Target, a PLAT domain-containing protein from Synergistaceae: MILEKDLIFCEGKELSGGDAATDVIDLVKGGDAIGDEMYFVGVCSAAGAGGTSAVFSLETSDASDFSTKKALYRSDEVTLAELTAGKKLFAVRVPRGCKRYLRGYIDVTGTFTAGKVDMFLVEGDHHSYEDL

Starting binder, a nanobody (VHH): QVQLVESGGSLVQPGGSLRLSCAASGRTLRILVMGWFRQAPGKEREFVAAINLFFGDTNYADSAKGRFTLSRDNTKNTVYLQMNSLKPDDTAVYYCAASRKMSLEFDDGEYTYWGQGTQVTVSS

Predicted structure:
């Protein structure tokens, strides 16, 4: 099943690279089946330096090159002070409306000289309405 | 690629207290839940407590509620189980476990990584 619980958009992606897309995840069967038990998660894997802030998005498209794209989620602004190693930056349930392809996207403000983030999908085994 | 190391197991008298630690190392950024299980001789491994490292919520087995407190230090990738009012029935090997799922799980089959265990013995 392509919807593995450890689907990775990026590991150690450098903020010094500026505004950038992550790797693409191909859902194959489309997005409506993914939204019930999947989370989009971002963590800071190395402390930021030099920049001001970053915003992280989950994008979807019917085209693998993202020529037609839609943002499903956009984080709050994550400040330089919040970009510390090990920090859990966001975790959100994947919204309805996923197309075939998903990717993360990073918008930076300022010029980062250091900082790395990991972004990935994870499965929850219980529906949020059951709250185990 | 993730290692869990328990410490703090000891012999204590009934009514005593003990603090267990579990330190995670390796590729720990993908760990979202950490918990404790225990296994007494001749019994099945049972859930004790778990904490979500992202949201901070906890869950406890009925046998632990009111006596045990699970806490975390994300800067050290460590969780702590404070055990108070210990009873002989608490005697077991206590195992740290970690999950890459978002949900707090009671079923030990849902935990990917396990520590070696630390012995807790409560006897007069």
């Amino acid at each position: 099943m392509i919807l593995e619980k450890d689907l990775i958009f990026c590991e150690g992606k450098e903020l010094s690279g500026g505004d950038a897309a992550t790797d693409v995840i191909d859902l194959v069967k489309g997005g409506d089946a993914i939204g019930d038990e999947m989370y989009f998660v971002g963590v800071c894997s190395a402390a930021g330096a030099g920049g001001t802030s970053a915003v992280f998005s989950l994008e979807t498209s019917d085209a693998s090159d993202f020529s037609t794209k839609k943002a499903l989620y956009r984080s709050d602004e994550v400040t330089l002070a919040e970009l510390t190693a090990g920090k859990k930056l966001f975790a959100v349930r994947v919204p309805r409306g996923c197309k075939r392809y998903l990717r993360g996207y990073i918008d930076v403000t300022g010029t980062f000289t250091a900082g790395k983030v990991d972004m990935f999908l994870v499965e929850g085994d219980h529906h949020s309405y059951e709250d185990l | 690629q993730v290692q869990l190391v328990e410490s703090g197991g000891s012999l204590v008298q009934p009514g005593g207290s003990l603090r267990l630690s579990c330190a995670a190392s390796g590729r720990t950024l993908r760990i979202l839940v950490m918990g404790w299980f225990r296994q007494a001789p001749g019994k099945e491994r049972e859930f004790v407590a778990a904490i979500n490292l992202f949201f901070g919520d906890t869950n406890y087995a009925d046998s632990a509620k009111g006596r045990f407190t699970l806490s975390r230090d994300n800067t050290k990738n460590t969780v702590y189980l404070q055990m108070n009012s210990l009873k002989p029935d608490d005697t077991a090997v206590y195992y740290c476990a970690a999950s890459r799922k978002m949900s707090l799980e009671f079923d030990d089959g849902e935990y990917t990584y396990w520590g070696q265990g630390t012995q807790v013995t409560v006897s007069s």

The site combined a largely hydrophobic strand surface (target Tyr39, Val41, Val43, Phe90, Phe120 and Val122) with charged residues, including Glu11, Lys88, Asp118, Glu123 and Asp125. All three of the nanobody's binding loops, CDR1 to CDR3, reached it. Numbering is sequential along each chain and follows no antibody scheme. Every structure was modelled, and every outcome was a prediction drawn from the modelled interface, not a measurement.

## Trial 1: K101E

Binder Lys101 in CDR3 formed a salt bridge with target Asp125. Reversing its charge with K101E scored below the starting design. The variant could not be placed reliably, but trading an attraction for repulsion between two acids was a likely cause.

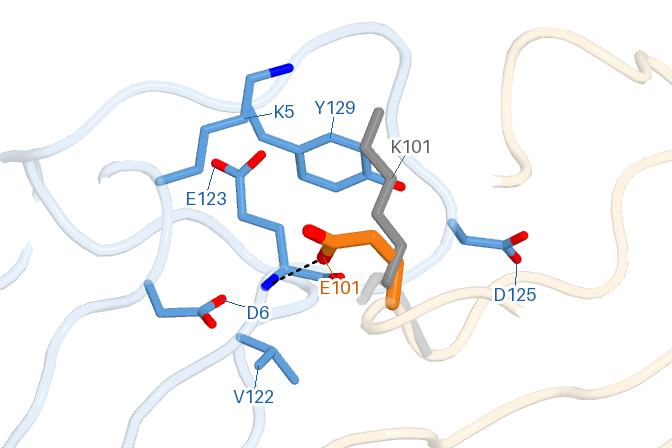
K101E near target Glu123 and Asp125, with the old side chain gray, the new one orange and target residues blue. Throughout, dashed lines are the polar contacts of just the one model drawn; the text follows the consensus of the predictions, so the two can differ.

## Trial 2: R27F and L53F

Binder Arg27 (CDR1) and Leu53 (CDR2) only grazed target Glu11 and Lys88, respectively. Replacing both with phenylalanine was predicted to be harmful. No dependable binding geometry emerged, and such marginal contacts did not explain the loss.

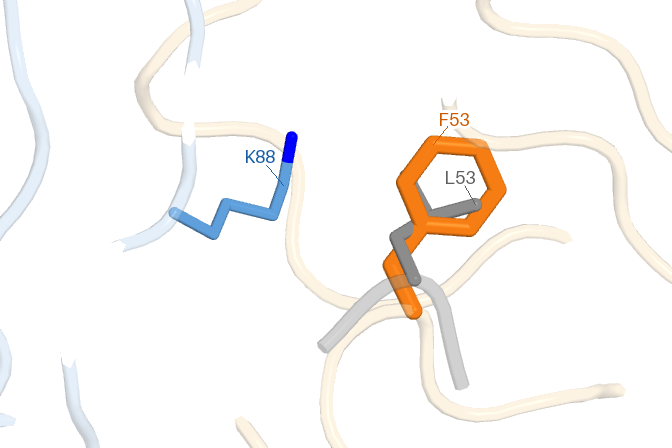
L53F beside target Lys88.

## Trial 3: R30Y

Binder Arg30 in CDR1 lay against target Ile8 and Phe120 and paired with Glu11. R30Y scored about level with the start and was not kept. Tyrosine retained the packing and exchanged the salt bridge for contact and a hydrogen bond with target Asp118, apparently an even trade. Elsewhere, binder Ser103 lost a hydrogen bond, while Arg100 and Lys101 gained contacts.

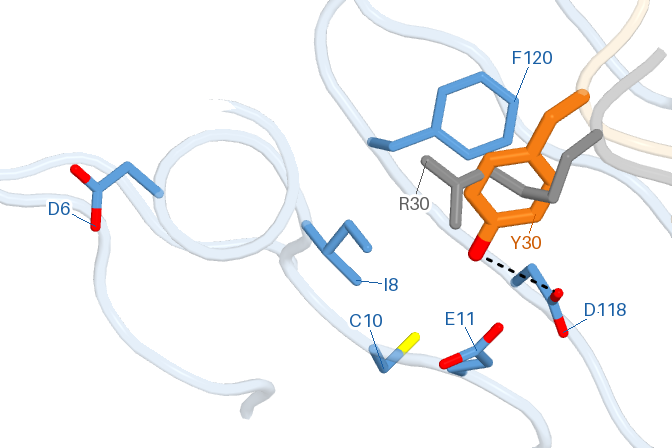
R30Y among target Ile8, Glu11, Asp118 and Phe120.

## Trial 4: R30I and L104M

R30I removed the binder's salt bridge to target Glu11, and L104M altered a CDR3 residue with no stable partner. The pair scored below the start and gave no trustworthy placement. Isoleucine can make neither arginine's nor tyrosine's polar contacts, which may have mattered, although the changes were not separated.

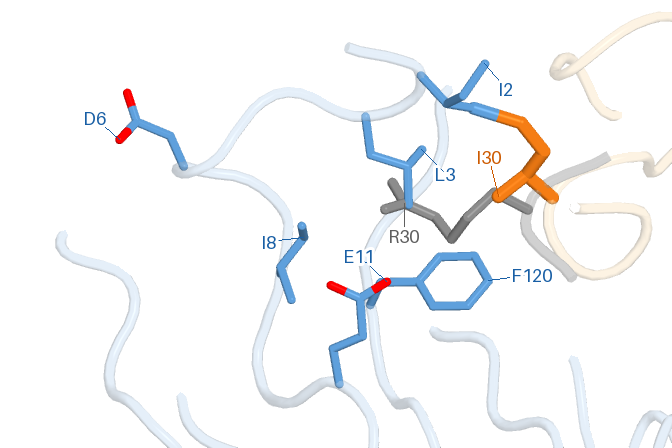
R30I near target Ile8, Glu11 and Phe120.

## Trial 5: R27Y and L32N

In CDR1, Arg27 brushed target Glu11 and Leu32 rested on target Val122. Together, R27Y and L32N were predicted to be harmful. The new contacts were uncertain, but a polar asparagine would plausibly suit the valine less well.

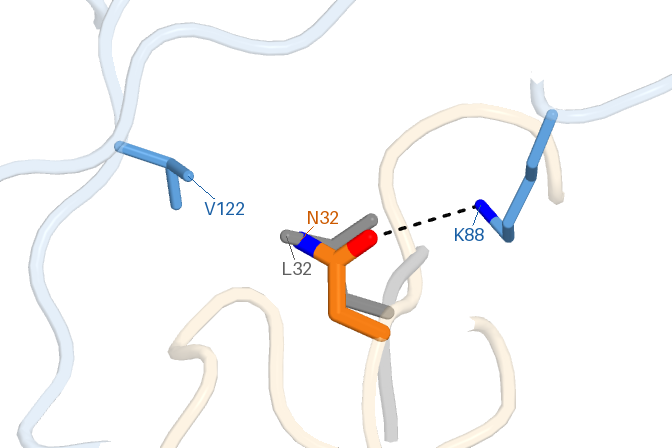
L32N near target Lys88 and Val122.

## Trial 6: R30Y and S103T

Binder Arg30, the partner of target Glu11, again became tyrosine, while Ser103 in CDR3, hydrogen-bonded to the backbone of target Asp125, became threonine. This variant scored above the start and became the best design so far. Tyr30 hydrogen-bonded to target Glu11 and Asp118, Thr103 bonded to target Asp125, and binder Phe55 gained contact with target Tyr129. Since R30Y alone had been neutral, S103T probably supplied the gain, at least alongside Tyr30.

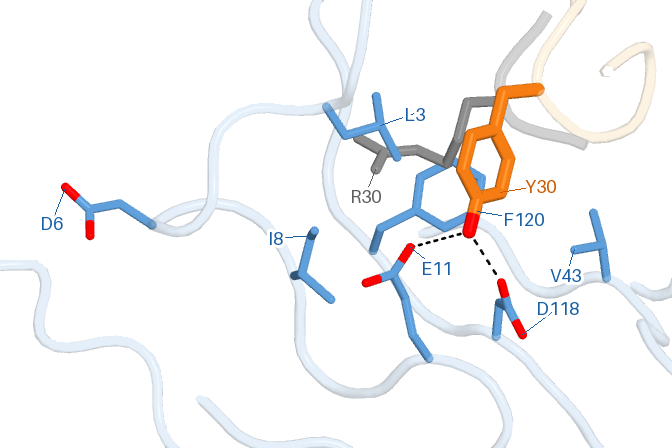
R30Y with target Glu11, Val43, Asp118 and Phe120.

## Trial 7: Y30I and F54Q

Binder Tyr30 bonded to target Glu11 and Asp118, and Phe54 in CDR2 sat among target Val41, Lys88, Phe90 and Ala91. Y30I with F54Q scored far below the best design so far. The complex was poorly defined; lost hydrogen bonds, an amide in a mostly nonpolar patch, or both could have been responsible.

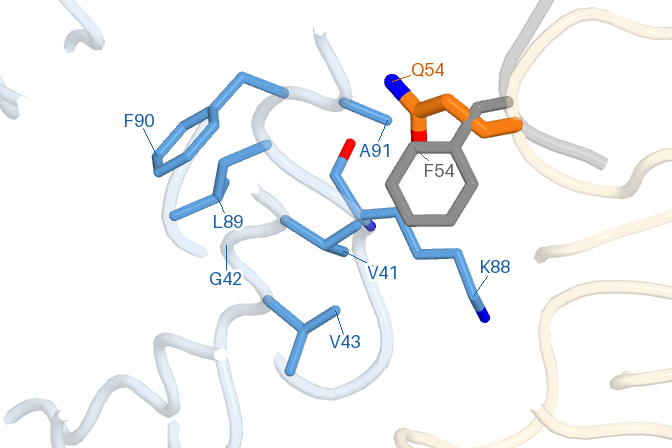
F54Q among target Val41, Lys88, Phe90 and Ala91.

## Trial 8: I31P and T103L

Binder Ile31 in CDR1 lightly touched target Lys88, and Thr103 hydrogen-bonded to target Asp125. Combining I31P and T103L was predicted to be very harmful and left the binding mode unresolved. Proline lacks a backbone hydrogen-bond donor and can distort a loop, while leucine lacks threonine's hydroxyl, so either might have contributed.

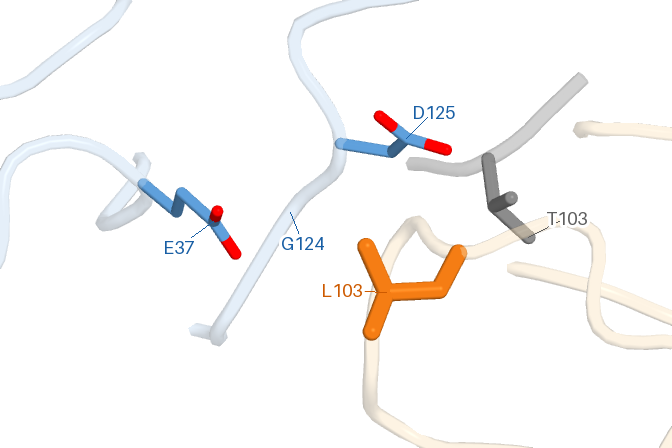
T103L near target Glu37, Gly124 and Asp125.

## Trial 9: Y30A and L32S

These changes shortened two CDR1 side chains: Tyr30, which lay on target Asp118 and Phe120, and Leu32, which met target Val122. The result scored far below the best design so far. No reliable arrangement was found, but the smaller residues probably left this surface poorly covered.

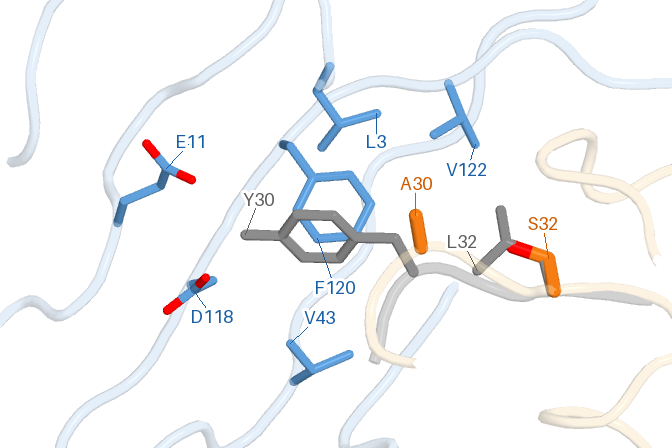
Y30A and L32S laid onto the earlier design's pose, near target Asp118, Phe120 and Val122.

## Trial 10: L104V

Binder Leu104 in CDR3 made only glancing contact with target Ser128. L104V was predicted to be harmful. The variant's position was uncertain, and the contacts offered no explanation.

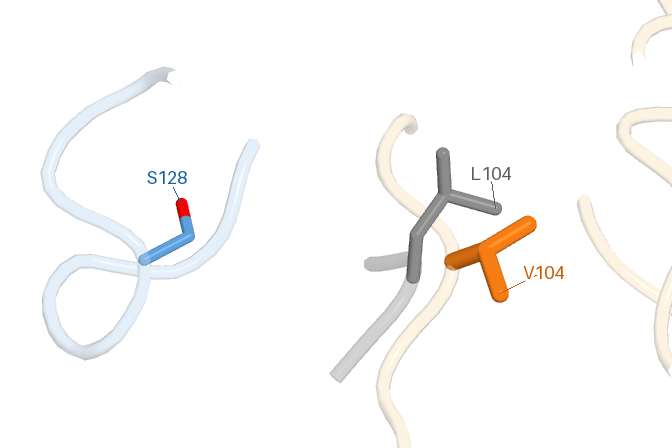
L104V beside target Ser128.

## Trial 11: L32F and R100I

Binder Leu32 packed against target Val122, which Arg100 in CDR3 only skimmed. L32F with R100I scored above the best design so far, and both were carried forward. Phe32 spanned target Val41, Phe120 and Val122, while Ile100 stayed peripheral and Tyr30 lost its bond to target Glu11. Broader hydrophobic packing was a plausible reason, though neither change was tested alone.

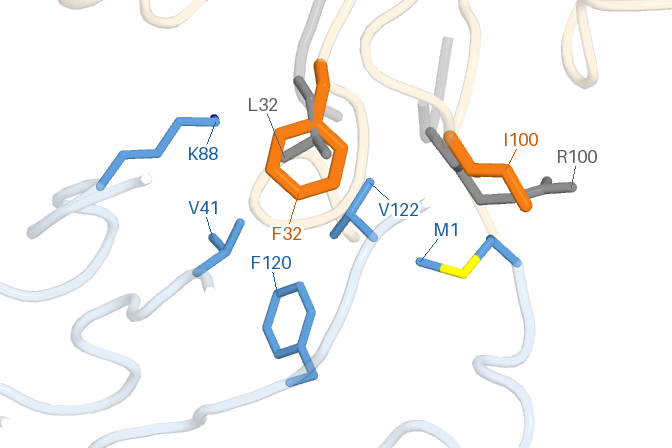
L32F and R100I with target Val41, Lys88, Phe120 and Val122.

## Trial 12: L29V

Binder Leu29 in CDR1 contacted target Val43, Ser45 and Gly86. With L29V, the design scored below the best so far. Valine kept only the Val43 contact, suggesting that it was too short to fill the space.

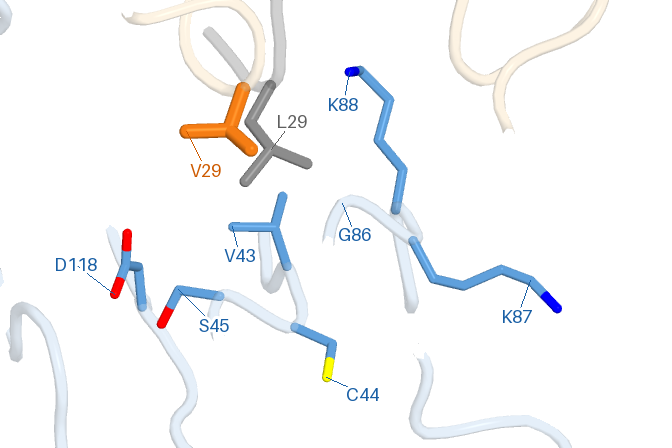
L29V near target Val43, Ser45 and Gly86.

## Trial 13: D57L and T103K

Binder Asp57 in CDR2 had no consistent partner, and Thr103 by now only grazed target Asp125 and Tyr129. The prediction for D57L with T103K was harmful. Leu57 reached target Tyr129 and Leu132, and Lys103 lay against target Asp125 without forming a salt bridge. These added contacts did not account for the decline.

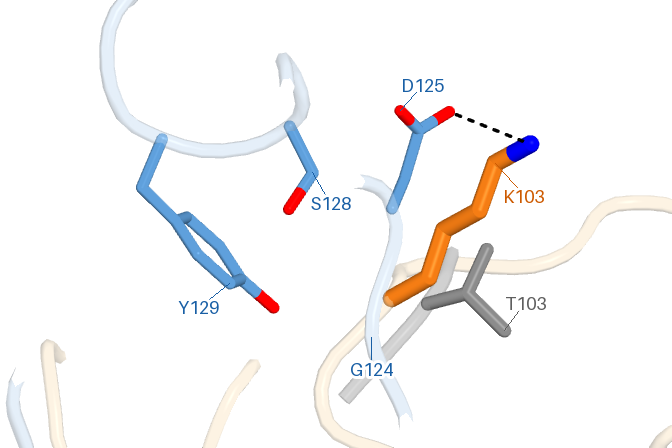
T103K near target Asp125, Ser128 and Tyr129.

## Trial 14: M102N and L104F

In CDR3, Met102 rested on target Tyr39 and shared a backbone hydrogen bond with Glu123, while binder Leu104 brushed target Asp125 and Tyr129. M102N with L104F scored below the best design so far. Both new residues added hydrogen bonds, but binder Phe32 and Phe54 lost contact with target Phe120 and Phe90, respectively. The polar gains may not have repaid the lost aromatic packing.

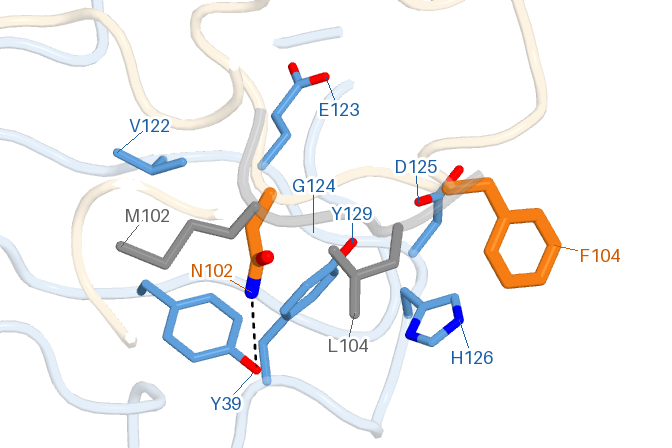
M102N and L104F with target Tyr39, Glu123, Asp125 and Tyr129.

## Trial 15: F106T

Binder Phe106 in CDR3 made no lasting contact with the target. F106T was predicted to be very helpful and was retained. Thr106 also had no steady partner, but binder Tyr30 gained packing with target Asp118, Met102 with target Val122, and Ile31 a backbone hydrogen bond to target Lys88. The effect was presumably indirect, perhaps through how the loops settled.

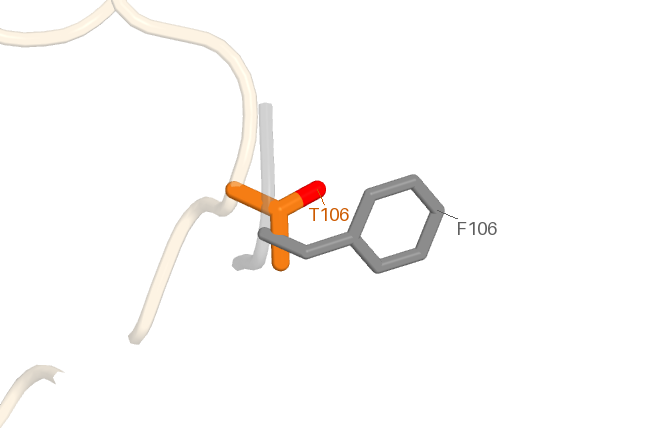
F106T, with no target residue close enough to be drawn.

## Trial 16: I100Y and M102A

Binder Ile100 touched target Ile2, and Met102 lay across target Tyr39, Val122 and Gly124. The variant carrying I100Y and M102A scored far below the best design so far. Tyr100 met target Leu3 instead, and Ala102 kept the backbone bond but lost target Val122. CDR1 also lost packing and backbone bonds to target Lys88, suggesting that one or both changes shifted the wider interface.

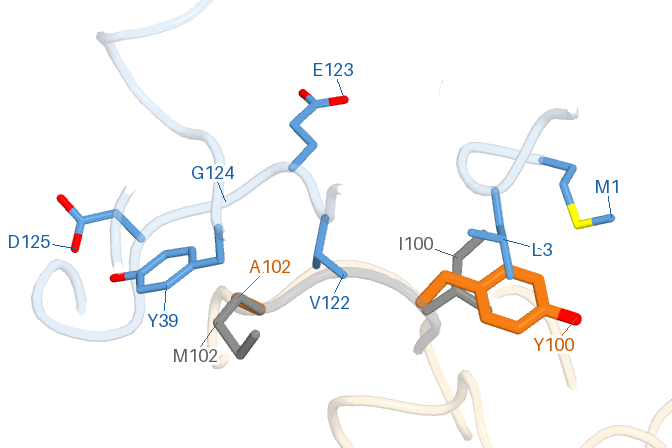
M102A and I100Y with target Leu3, Tyr39, Val122 and Glu123.

## Final design and target preferences

The best design overall came from trial 15 and carried R30Y, L32F, R100I, S103T and F106T. It scored far above the start, with moderate confidence in its predicted interface.

Final sequence: QVQLVESGGSLVQPGGSLRLSCAASGRTLYIFVMGWFRQAPGKEREFVAAINLFFGDTNYADSAKGRFTLSRDNTKNTVYLQMNSLKPDDTAVYYCAASIKMTLETDDGEYTYWGQGTQVTVSS

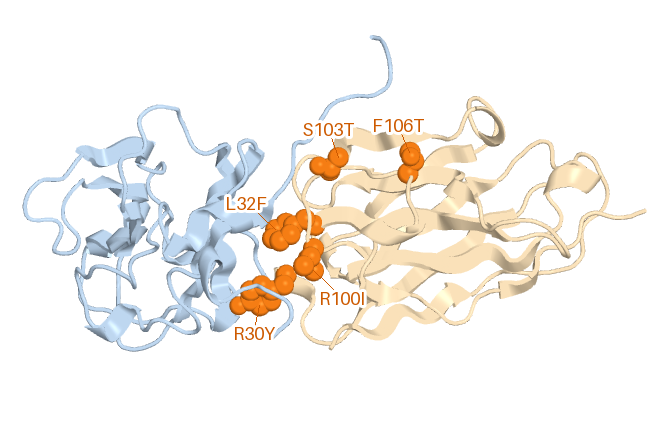
The final complex, with the target pale blue, the binder pale orange and side chains that differ from the start as orange spheres.

The predictions favored large, mostly hydrophobic side chains over the target's strands. Binder Leu29 covered target Val43, Phe32 bridged target Val41, Phe120 and Val122, Phe54 lay on target Phe90 and Ala91, and Met102 spanned target Tyr39 and Val122. At binder position 30, they favored packing combined with a polar group for a nearby acid, which tyrosine and arginine supplied about equally.

Near target Glu123 and Asp125, the preferred binder residues were a positive Lys101 and a small, hydroxyl-bearing Thr103. Backbone hydrogen bonds from CDR1 to target Lys88 and from binder Met102 to target Glu123 supported this arrangement. Away from direct contact, threonine was strongly preferred to phenylalanine at binder position 106.

The predictions argued against an acid at binder position 101 and against shortening Leu29 or Leu104 to valine. On the weaker evidence of paired changes, they also disfavored isoleucine or alanine at 30 and small or polar replacements at 32, 54 and 102, even where these added hydrogen bonds.